An aspartate on a loop is the most distinctive residue of this site on an ACT domain-containing protein from Methanonatronarchaeia. It belongs to a mixed surface, where other acidic residues are joined by basic ones and by the nonpolar side chains of isoleucine, valine and proline. The binder is a nanobody. Its structures and the effects of each edit may look convincing, but all are computed predictions, and none has been measured.

Target sequence: MKLVKQVSVFLKNQPGELARLFKEIDDGGIDVSAFEIAEAGDFGVIRLITPEPERLKQKLGASDYTVSEVRVISINSGDVSRASAILGRSDINIEYAYSACHIDGENRVIMKVDDPEAGLNAIKK

Starting nanobody: EVQLVESGGGLVQTGDSLRLSCAASGSILALLNIAWFRQAPGKQRELVARVRSSGSTQYADFAKVRFTISRDTAKQTVYLQMSSLRPEDTAVYYCAVIGLDGYYWGQGTQVTVSS

Here is the predicted structure of the unmutated complex.
Amino acid sequence: MKLVKQVSVFLKNQPGELARLFKEIDDGGIDVSAFEIAEAGDFGVIRLITPEPERLKQKLGASDYTVSEVRVISINSGDVSRASAILGRSDINIEYAYSACHIDGENRVIMKVDDPEAGLNAIKK
Amino acid sequence: EVQLVESGGGLVQTGDSLRLSCAASGSILALLNIAWFRQAPGKQRELVARVRSSGSTQYADFAKVRFTISRDTAKQTVYLQMSSLRPEDTAVYYCAVIGLDGYYWGQGTQVTVSS
């Protein structure tokens, strides 16, 4: 398990906006390993995991998207119950989580917590 | 741990064809997303082509016409067929697994195209 970078992109909640985003990503030749969409009224937040987060940020910034980056915890899906219990006992809040596939068909869960380094350290113990 | 071994590089002449091979160990190749990259002296490593576990492929613009990426799951091997080679194609060619948050690289194979 480890910390990985997540790129977040803000989109208007309108028809065609997701397709437009992915066309930009595809035109840049950038792989997306996982993503999720979080609705926030008139806007959506698209959360992306990629082997090339710096290239993704540069490509989308050049296309006038609003992007940000946070660190998230990647764990094996089999560890979710144990990890969530440890984080709770450590008073570390899980803000959101979503599934991701990894190499060899291994499934991962992506967790955004309020203190990523403390959270990772607690789970590793 | 996935390990990748590239082979098939060498010295060829302008206009020749060459097939690079990438063998994967420790995993079922059919489950992997695989890319070929290349790096010429003094330049950054650049994407050549990718093949996903679904079978879908993508190519860099310079490769769309002359190169073909393919997968042979029976041999646990991914190929890069290169045709109409030019001196500009001279580079170390790397096979990589496309992972969640990074690439897992092979050691590379040298391709040299003489004029």

Numbering runs sequentially along each chain, without an antibody scheme. At the start, the target's aspartate, Asp31, meets binder Arg50 and Arg52 from CDR2 and Ile98 and Tyr103 from CDR3. Binder Leu32, Val97 and Tyr104 gather around target Ile103. Each step edits the working design, meaning the best so far, and only a variant that ranks higher replaces it. Edits always refer to the binder.

Step 1. What follows from Leu31→Ile + Gly99→Met + Leu100→Arg + Gly102→Ile?

Prediction: The variant ranks far lower. In the working design, CDR3 residues Gly99 and Leu100 make backbone hydrogen bonds to target Ser33, and the leucine rests against target Ile49 and His102. Binder Leu31 and Gly102 only graze the surface. The variant has no reliable pose, so crowding at 99 and a misplaced charge at 100 are only possible causes.

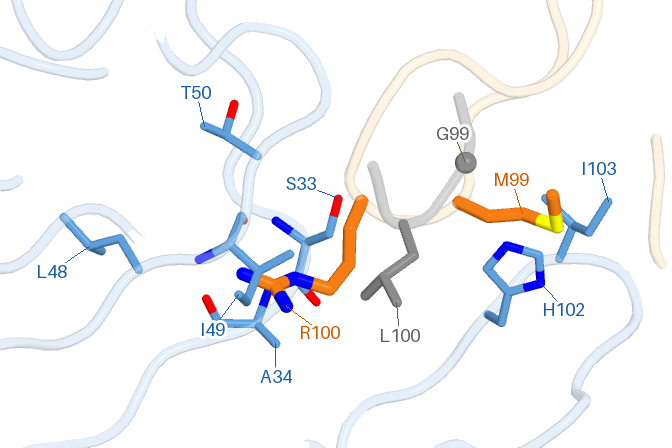
Leu100→Arg and Gly99→Met are laid onto the earlier pose near target Ser33, Ile49 and His102, with old side chains gray, new ones orange and target residues blue. These views use one predicted model apiece and draw its polar contacts as dashes; the discussion ignores those that don't recur across predictions.

Step 2. How does Ser27→Tyr + Leu100→Tyr fare?

Prediction: It underperforms in silico. Binder Ser27, in CDR1, has no steady contact to lose, which points tentatively to position 100. A broad ring may fit poorly where leucine meets target Ile49, though the new complex is too uncertain to show this.

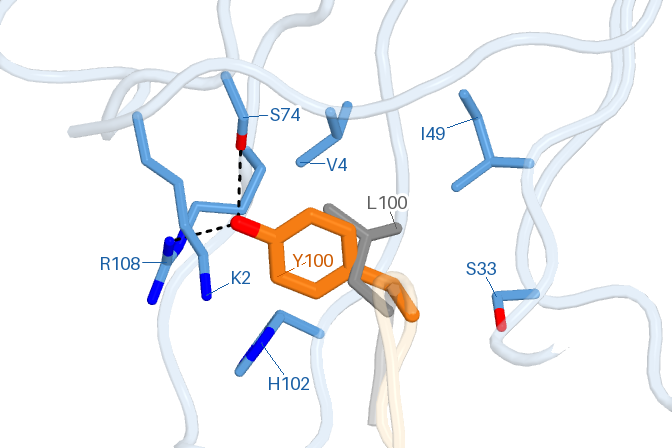
Leu100→Tyr is shown with target Ser33, Ile49, His102 and Arg108.

Step 3. What is the effect of Leu32→Phe + Ile98→Leu + Leu100→Ala + Gly102→Ile?

Prediction: Predicted affinity decreases sharply, and no dependable pose emerges. The edits stay nonpolar but reshape the side chains touching target Ile103, Asp31 and Ile49. Alanine, for example, lacks most of leucine's packing surface. Shape therefore seems to matter as well as hydrophobicity.

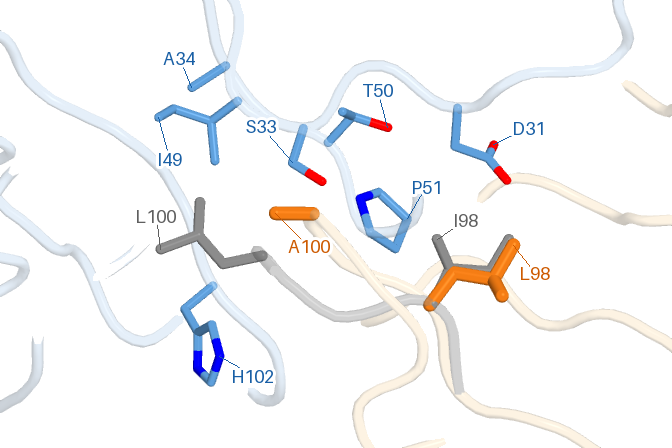
Leu100→Ala and Ile98→Leu are laid onto the earlier pose beside target Asp31, Ile49 and His102.

Step 4. What happens with Tyr103→Val + Tyr104→Asn, at the end of CDR3?

Prediction: The pair is predicted to be very harmful. Binder Tyr103 hydrogen-bonds to target Asp31 and Glu52 while lying against Pro51, and binder Tyr104 covers target Ile103. The variant cannot be placed reliably, plausibly because smaller side chains cannot reproduce the rings' reach and packing.

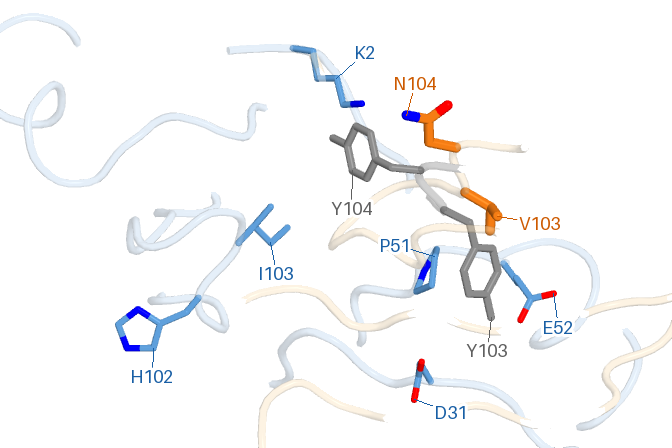
Tyr103→Val and Tyr104→Asn appear with target Asp31, Pro51, Glu52 and Ile103.

Step 5. Where does Ile98→Tyr + Leu100→Tyr rank?

Prediction: It ranks far lower. Aromatic rings replace the branched side chains that sit against target Asp31 and Ile49. CDR3 may lack room for them, but without a trustworthy pose neither edit can be singled out.

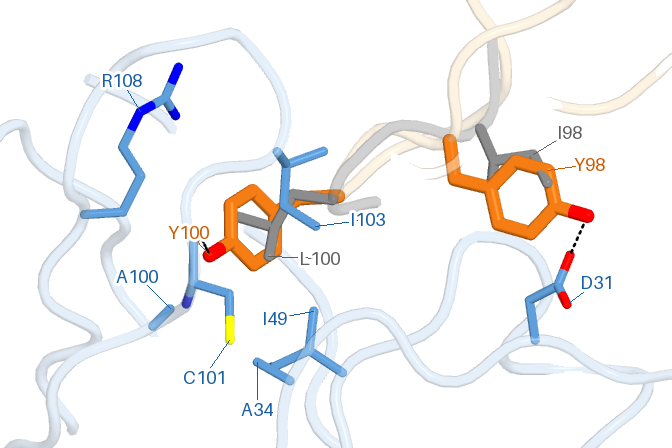
Leu100→Tyr and Ile98→Tyr are drawn with target Asp31, Ile49 and Arg108.

Step 6. What does Ser27→Arg + Tyr103→Ser do?

Prediction: The variant underperforms badly in silico and finds no clear position on the target. Serine keeps a hydroxyl at binder position 103, but is probably too short to reach target Asp31 and Glu52 as tyrosine does. The new charge at 27, previously without a steady contact, could also contribute.

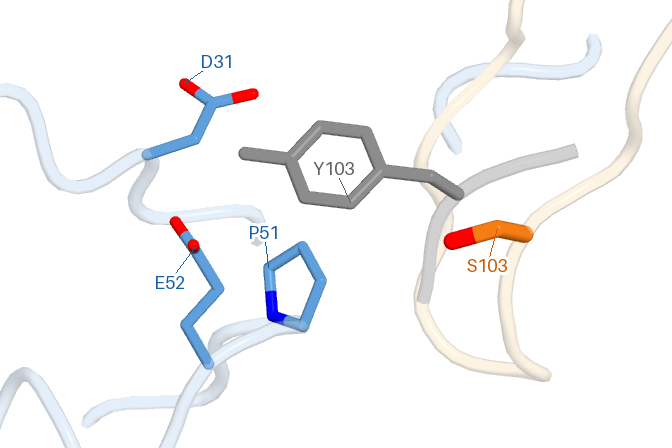
Tyr103→Ser is shown beside target Asp31, Pro51 and Glu52.

Step 7. What comes of Arg50→Tyr + Ile98→Asn + Tyr103→Ile + Tyr104→Thr?

Prediction: Predicted affinity decreases greatly. Target Asp31 has its salt-bridge, packing and hydrogen-bond partners replaced together, and the ring against target Ile103 goes too. No convincing pose remains, and the losses may well add up.

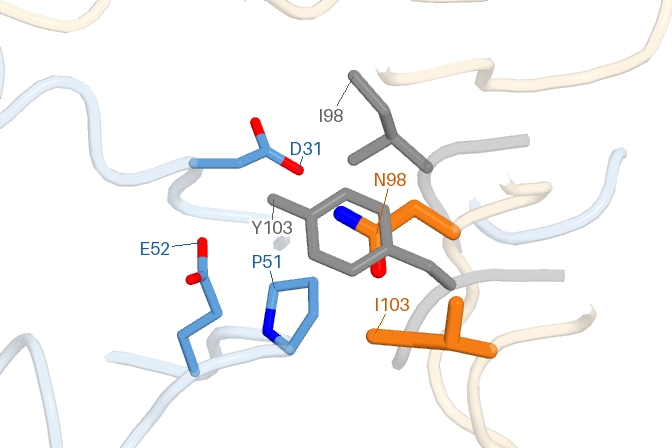
Tyr103→Ile and Ile98→Asn appear near target Asp31, Pro51 and Glu52.

Step 8. How does the design respond to Leu32→Gly + Val97→His + Ile98→Glu + Asp101→Leu?

Prediction: It ranks far lower, with its placement unresolved. The first two edits disturb the nonpolar cluster around target Ile103. Binder Glu98 would bring a negative charge beside target Asp31, while binder Leu101 cannot keep the aspartate's salt bridge to target Lys2. Any of these could be responsible.

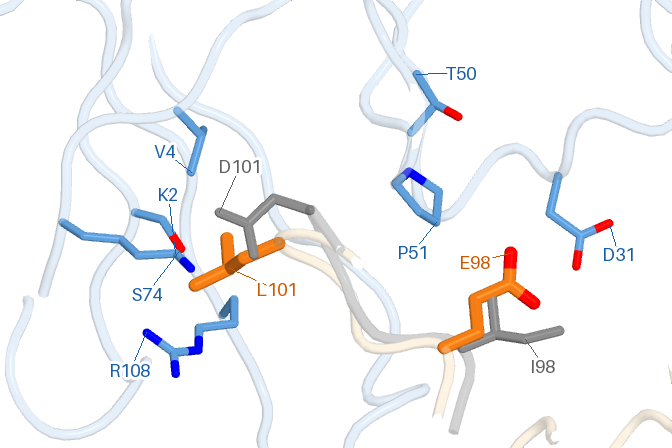
Asp101→Leu and Ile98→Glu are shown with target Lys2, Val4 and Asp31.

Step 9. What should be expected of Arg50→Lys + Tyr103→Ile?

Prediction: This combination is predicted to be strongly harmful. Lysine preserves the charge that pairs with target Asp31, whereas isoleucine cannot supply tyrosine's hydrogen bonds to target Asp31 and Glu52. That makes the tyrosine's loss the likelier cause, although there is no reliable pose to check.

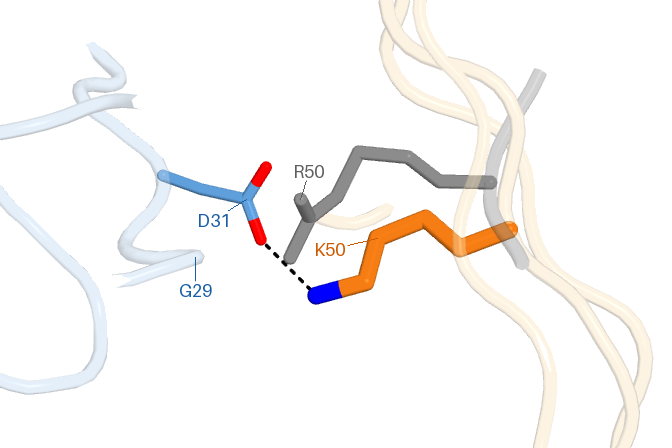
Arg50→Lys is drawn beside target Gly29 and Asp31.

Step 10. How does Ile98→Ser + Tyr103→Pro compare?

Prediction: It underperforms by a wide margin in silico, and its pose is uncertain. Both original residues touch target Asp31. Serine offers less packing surface, while proline removes the ring's hydroxyl and may bend the CDR3 backbone.

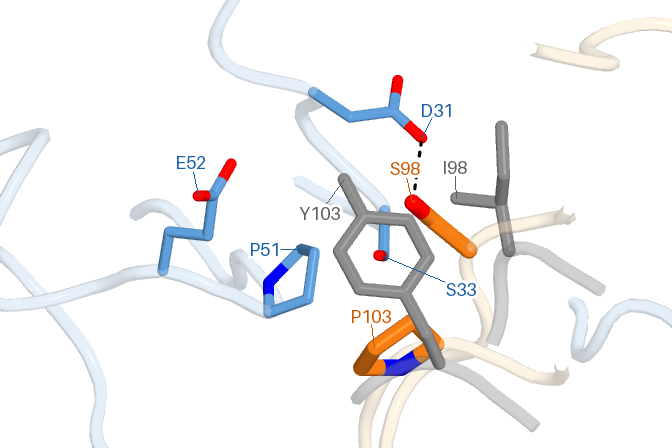
Ile98→Ser and Tyr103→Pro appear with target Asp31, Ser33, Pro51 and Glu52.

Step 11. What follows from Ile98→Val + Gly102→Glu?

Prediction: Predicted affinity increases, and both edits enter the working design. Binder Val98 keeps the packing against target Asp31 and adds Pro51. Where glycine only brushed that proline, binder Glu102 forms a salt bridge with target Lys2. Elsewhere, binder Leu100 gains contact with target Arg108, while binder Arg50 loses its packing against target Asp31. The added charge pair is an appealing explanation, but the valine may share the credit.

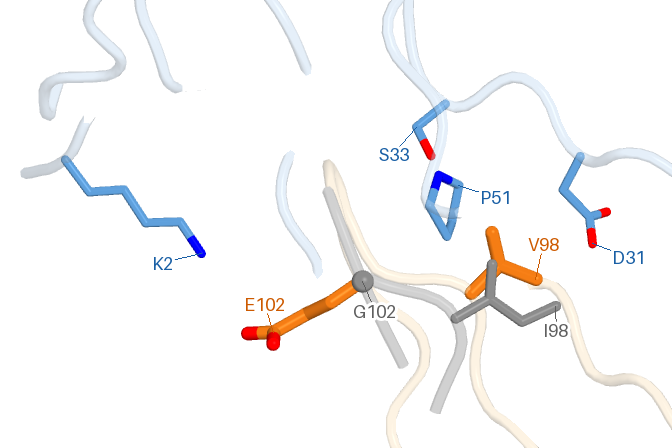
Ile98→Val and Gly102→Glu are shown with target Lys2, Asp31 and Pro51.

Step 12. What is the effect of Arg52→Asn + Tyr103→Leu?

Prediction: The variant ranks lower. Binder Arg52 now only skims target Asp26, and asparagine makes no lasting contact. Binder Leu103 still lies against target Pro51 and Glu52, but the hydrogen bonds to Asp31 and Glu52 disappear. Their loss plausibly outweighs the contacts binder Leu100 gains with target Ser33 and His102.

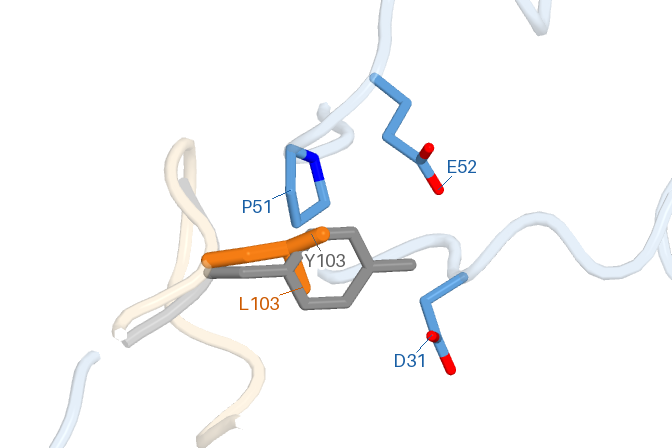
Tyr103→Leu is drawn with target Asp31, Pro51 and Glu52.

Step 13. How does Gln58→Asn + Asp101→Glu fare?

Prediction: It underperforms in silico. Binder Gln58, in CDR2, hydrogen-bonds to the backbone of target Asp26, a contact the shorter asparagine loses. Binder Glu101 retains the salt bridge to target Lys2 and the packing against Val4, and binder Leu100 adds packing against target Ser33. The visible loss is thus at 58, though the edits are not tested separately.

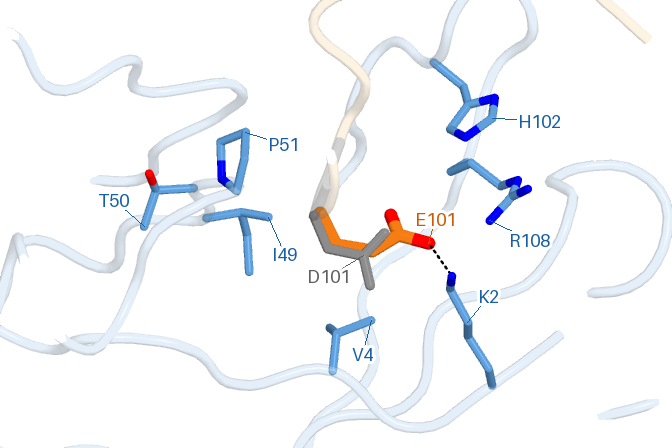
Asp101→Glu appears with target residues including Lys2 and Val4.

Step 14. What happens with Arg50→Ser + Gly99→Thr + Leu100→Ile + Asp101→Asn?

Prediction: Predicted affinity decreases steeply, and no credible pose is found. The edits remove charges that pair with target Asp31 and Lys2. They also put β-branched residues at 99 and 100, which may distort the loop where leucine nestles among target Ile49, Ala100, His102 and Arg108.

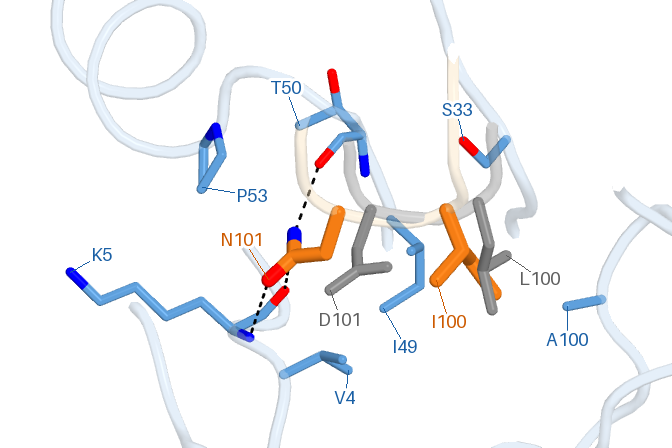
Leu100→Ile and Asp101→Asn are shown near target Val4, Ser33 and Ile49.

Step 15. What does Ser56→Thr + Gln58→Phe do in CDR2?

Prediction: The pair is predicted to be helpful and is carried forward. Binder Phe58 trades glutamine's hydrogen bond for packing along target Asp27, Gly28 and Gly29, where the glycines probably leave the backbone accessible to a flat ring. Binder Arg52 also regains a salt bridge with target Asp31. Position 56 has no steady contact before or after, so the ring is the likelier contributor.

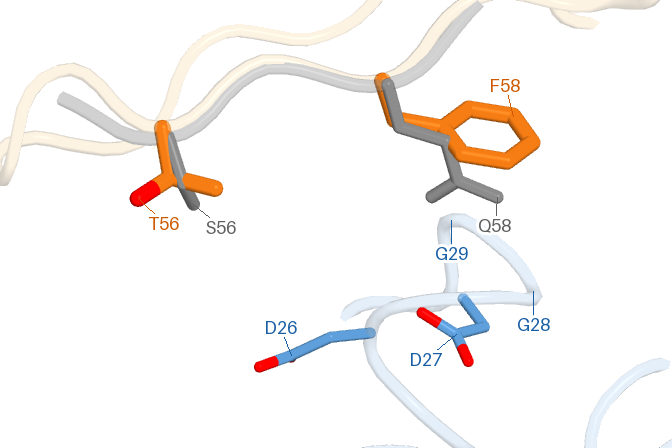
Gln58→Phe and Ser56→Thr are shown by target Asp26 through Gly29, with the old binder laid onto the new pose.

Step 16. What comes of Ser27→Val + Ile28→Asp + Leu29→Ile + Arg50→Asn?

Prediction: The variant outperforms the working design in silico, and all four edits are kept. In CDR1, Val27 now reaches target Ile103, while positions 28 and 29 still lack steady contacts. Binder Arg50 had salt bridges to target Asp31 and Glu52 but lay near the like charge of target Arg55. Asparagine gives up those bridges and keeps the hydrogen bond to the backbone of target Gly29, while binder Asn33 gains one to target Asp31. Less repulsion and the new contacts may together repay the loss.

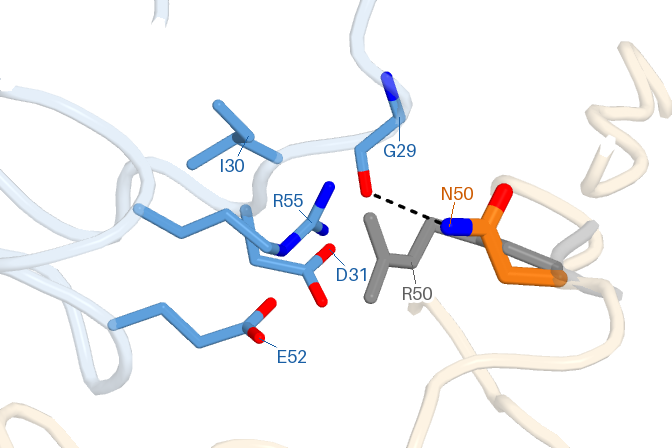
Arg50→Asn is drawn with target Gly29, Asp31, Glu52 and Arg55.

The best design overall combines the edits of steps 11, 15 and 16, and ranks far higher than the start, with a confidently predicted interface.

Final nanobody: EVQLVESGGGLVQTGDSLRLSCAASGVDIALLNIAWFRQAPGKQRELVANVRSSGTTFYADFAKVRFTISRDTAKQTVYLQMSSLRPEDTAVYYCAVVGLDEYYWGQGTQVTVSS

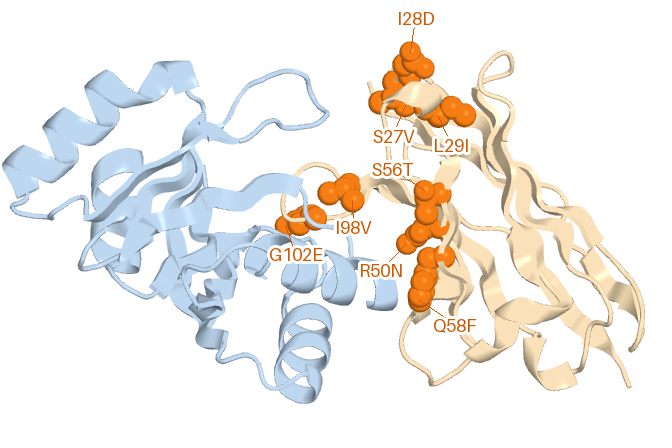
The whole final complex has the target in pale blue and the binder in pale orange, with side chains that differ from the start as orange spheres.

The predictions favor an interface carried mainly by CDR3. Binder position 100 suits leucine, whose side chain fits among target Ile49, Ala100, His102 and Arg108 while its backbone bonds to Ser33. Binder position 103 suits tyrosine, which combines packing against target Pro51 with hydrogen bonds to Asp31 and Glu52. Every variant replacing either residue ranks lower, though always with other edits present. Around them, the favored loop has a compact valine at 98, glycine at 99, and acidic side chains at 101 and 102 facing target Lys2.

Target Ile103 is best served by a hydrophobic rim, here binder Val2, Val27, Leu32, Val97 and Tyr104. Along the target's loop, the predictions favor an aromatic ring at binder position 58 over the glycines, neutral hydrogen-bond donors at 33 and 50, and binder Arg52, which finally pairs with target Asp26. They disfavor combinations that crowd positions 98 to 100, strip the CDR3 tyrosines or remove the negative charge at 101. They also suggest caution with a positive side chain aimed at target Asp31 if it comes close to target Arg55.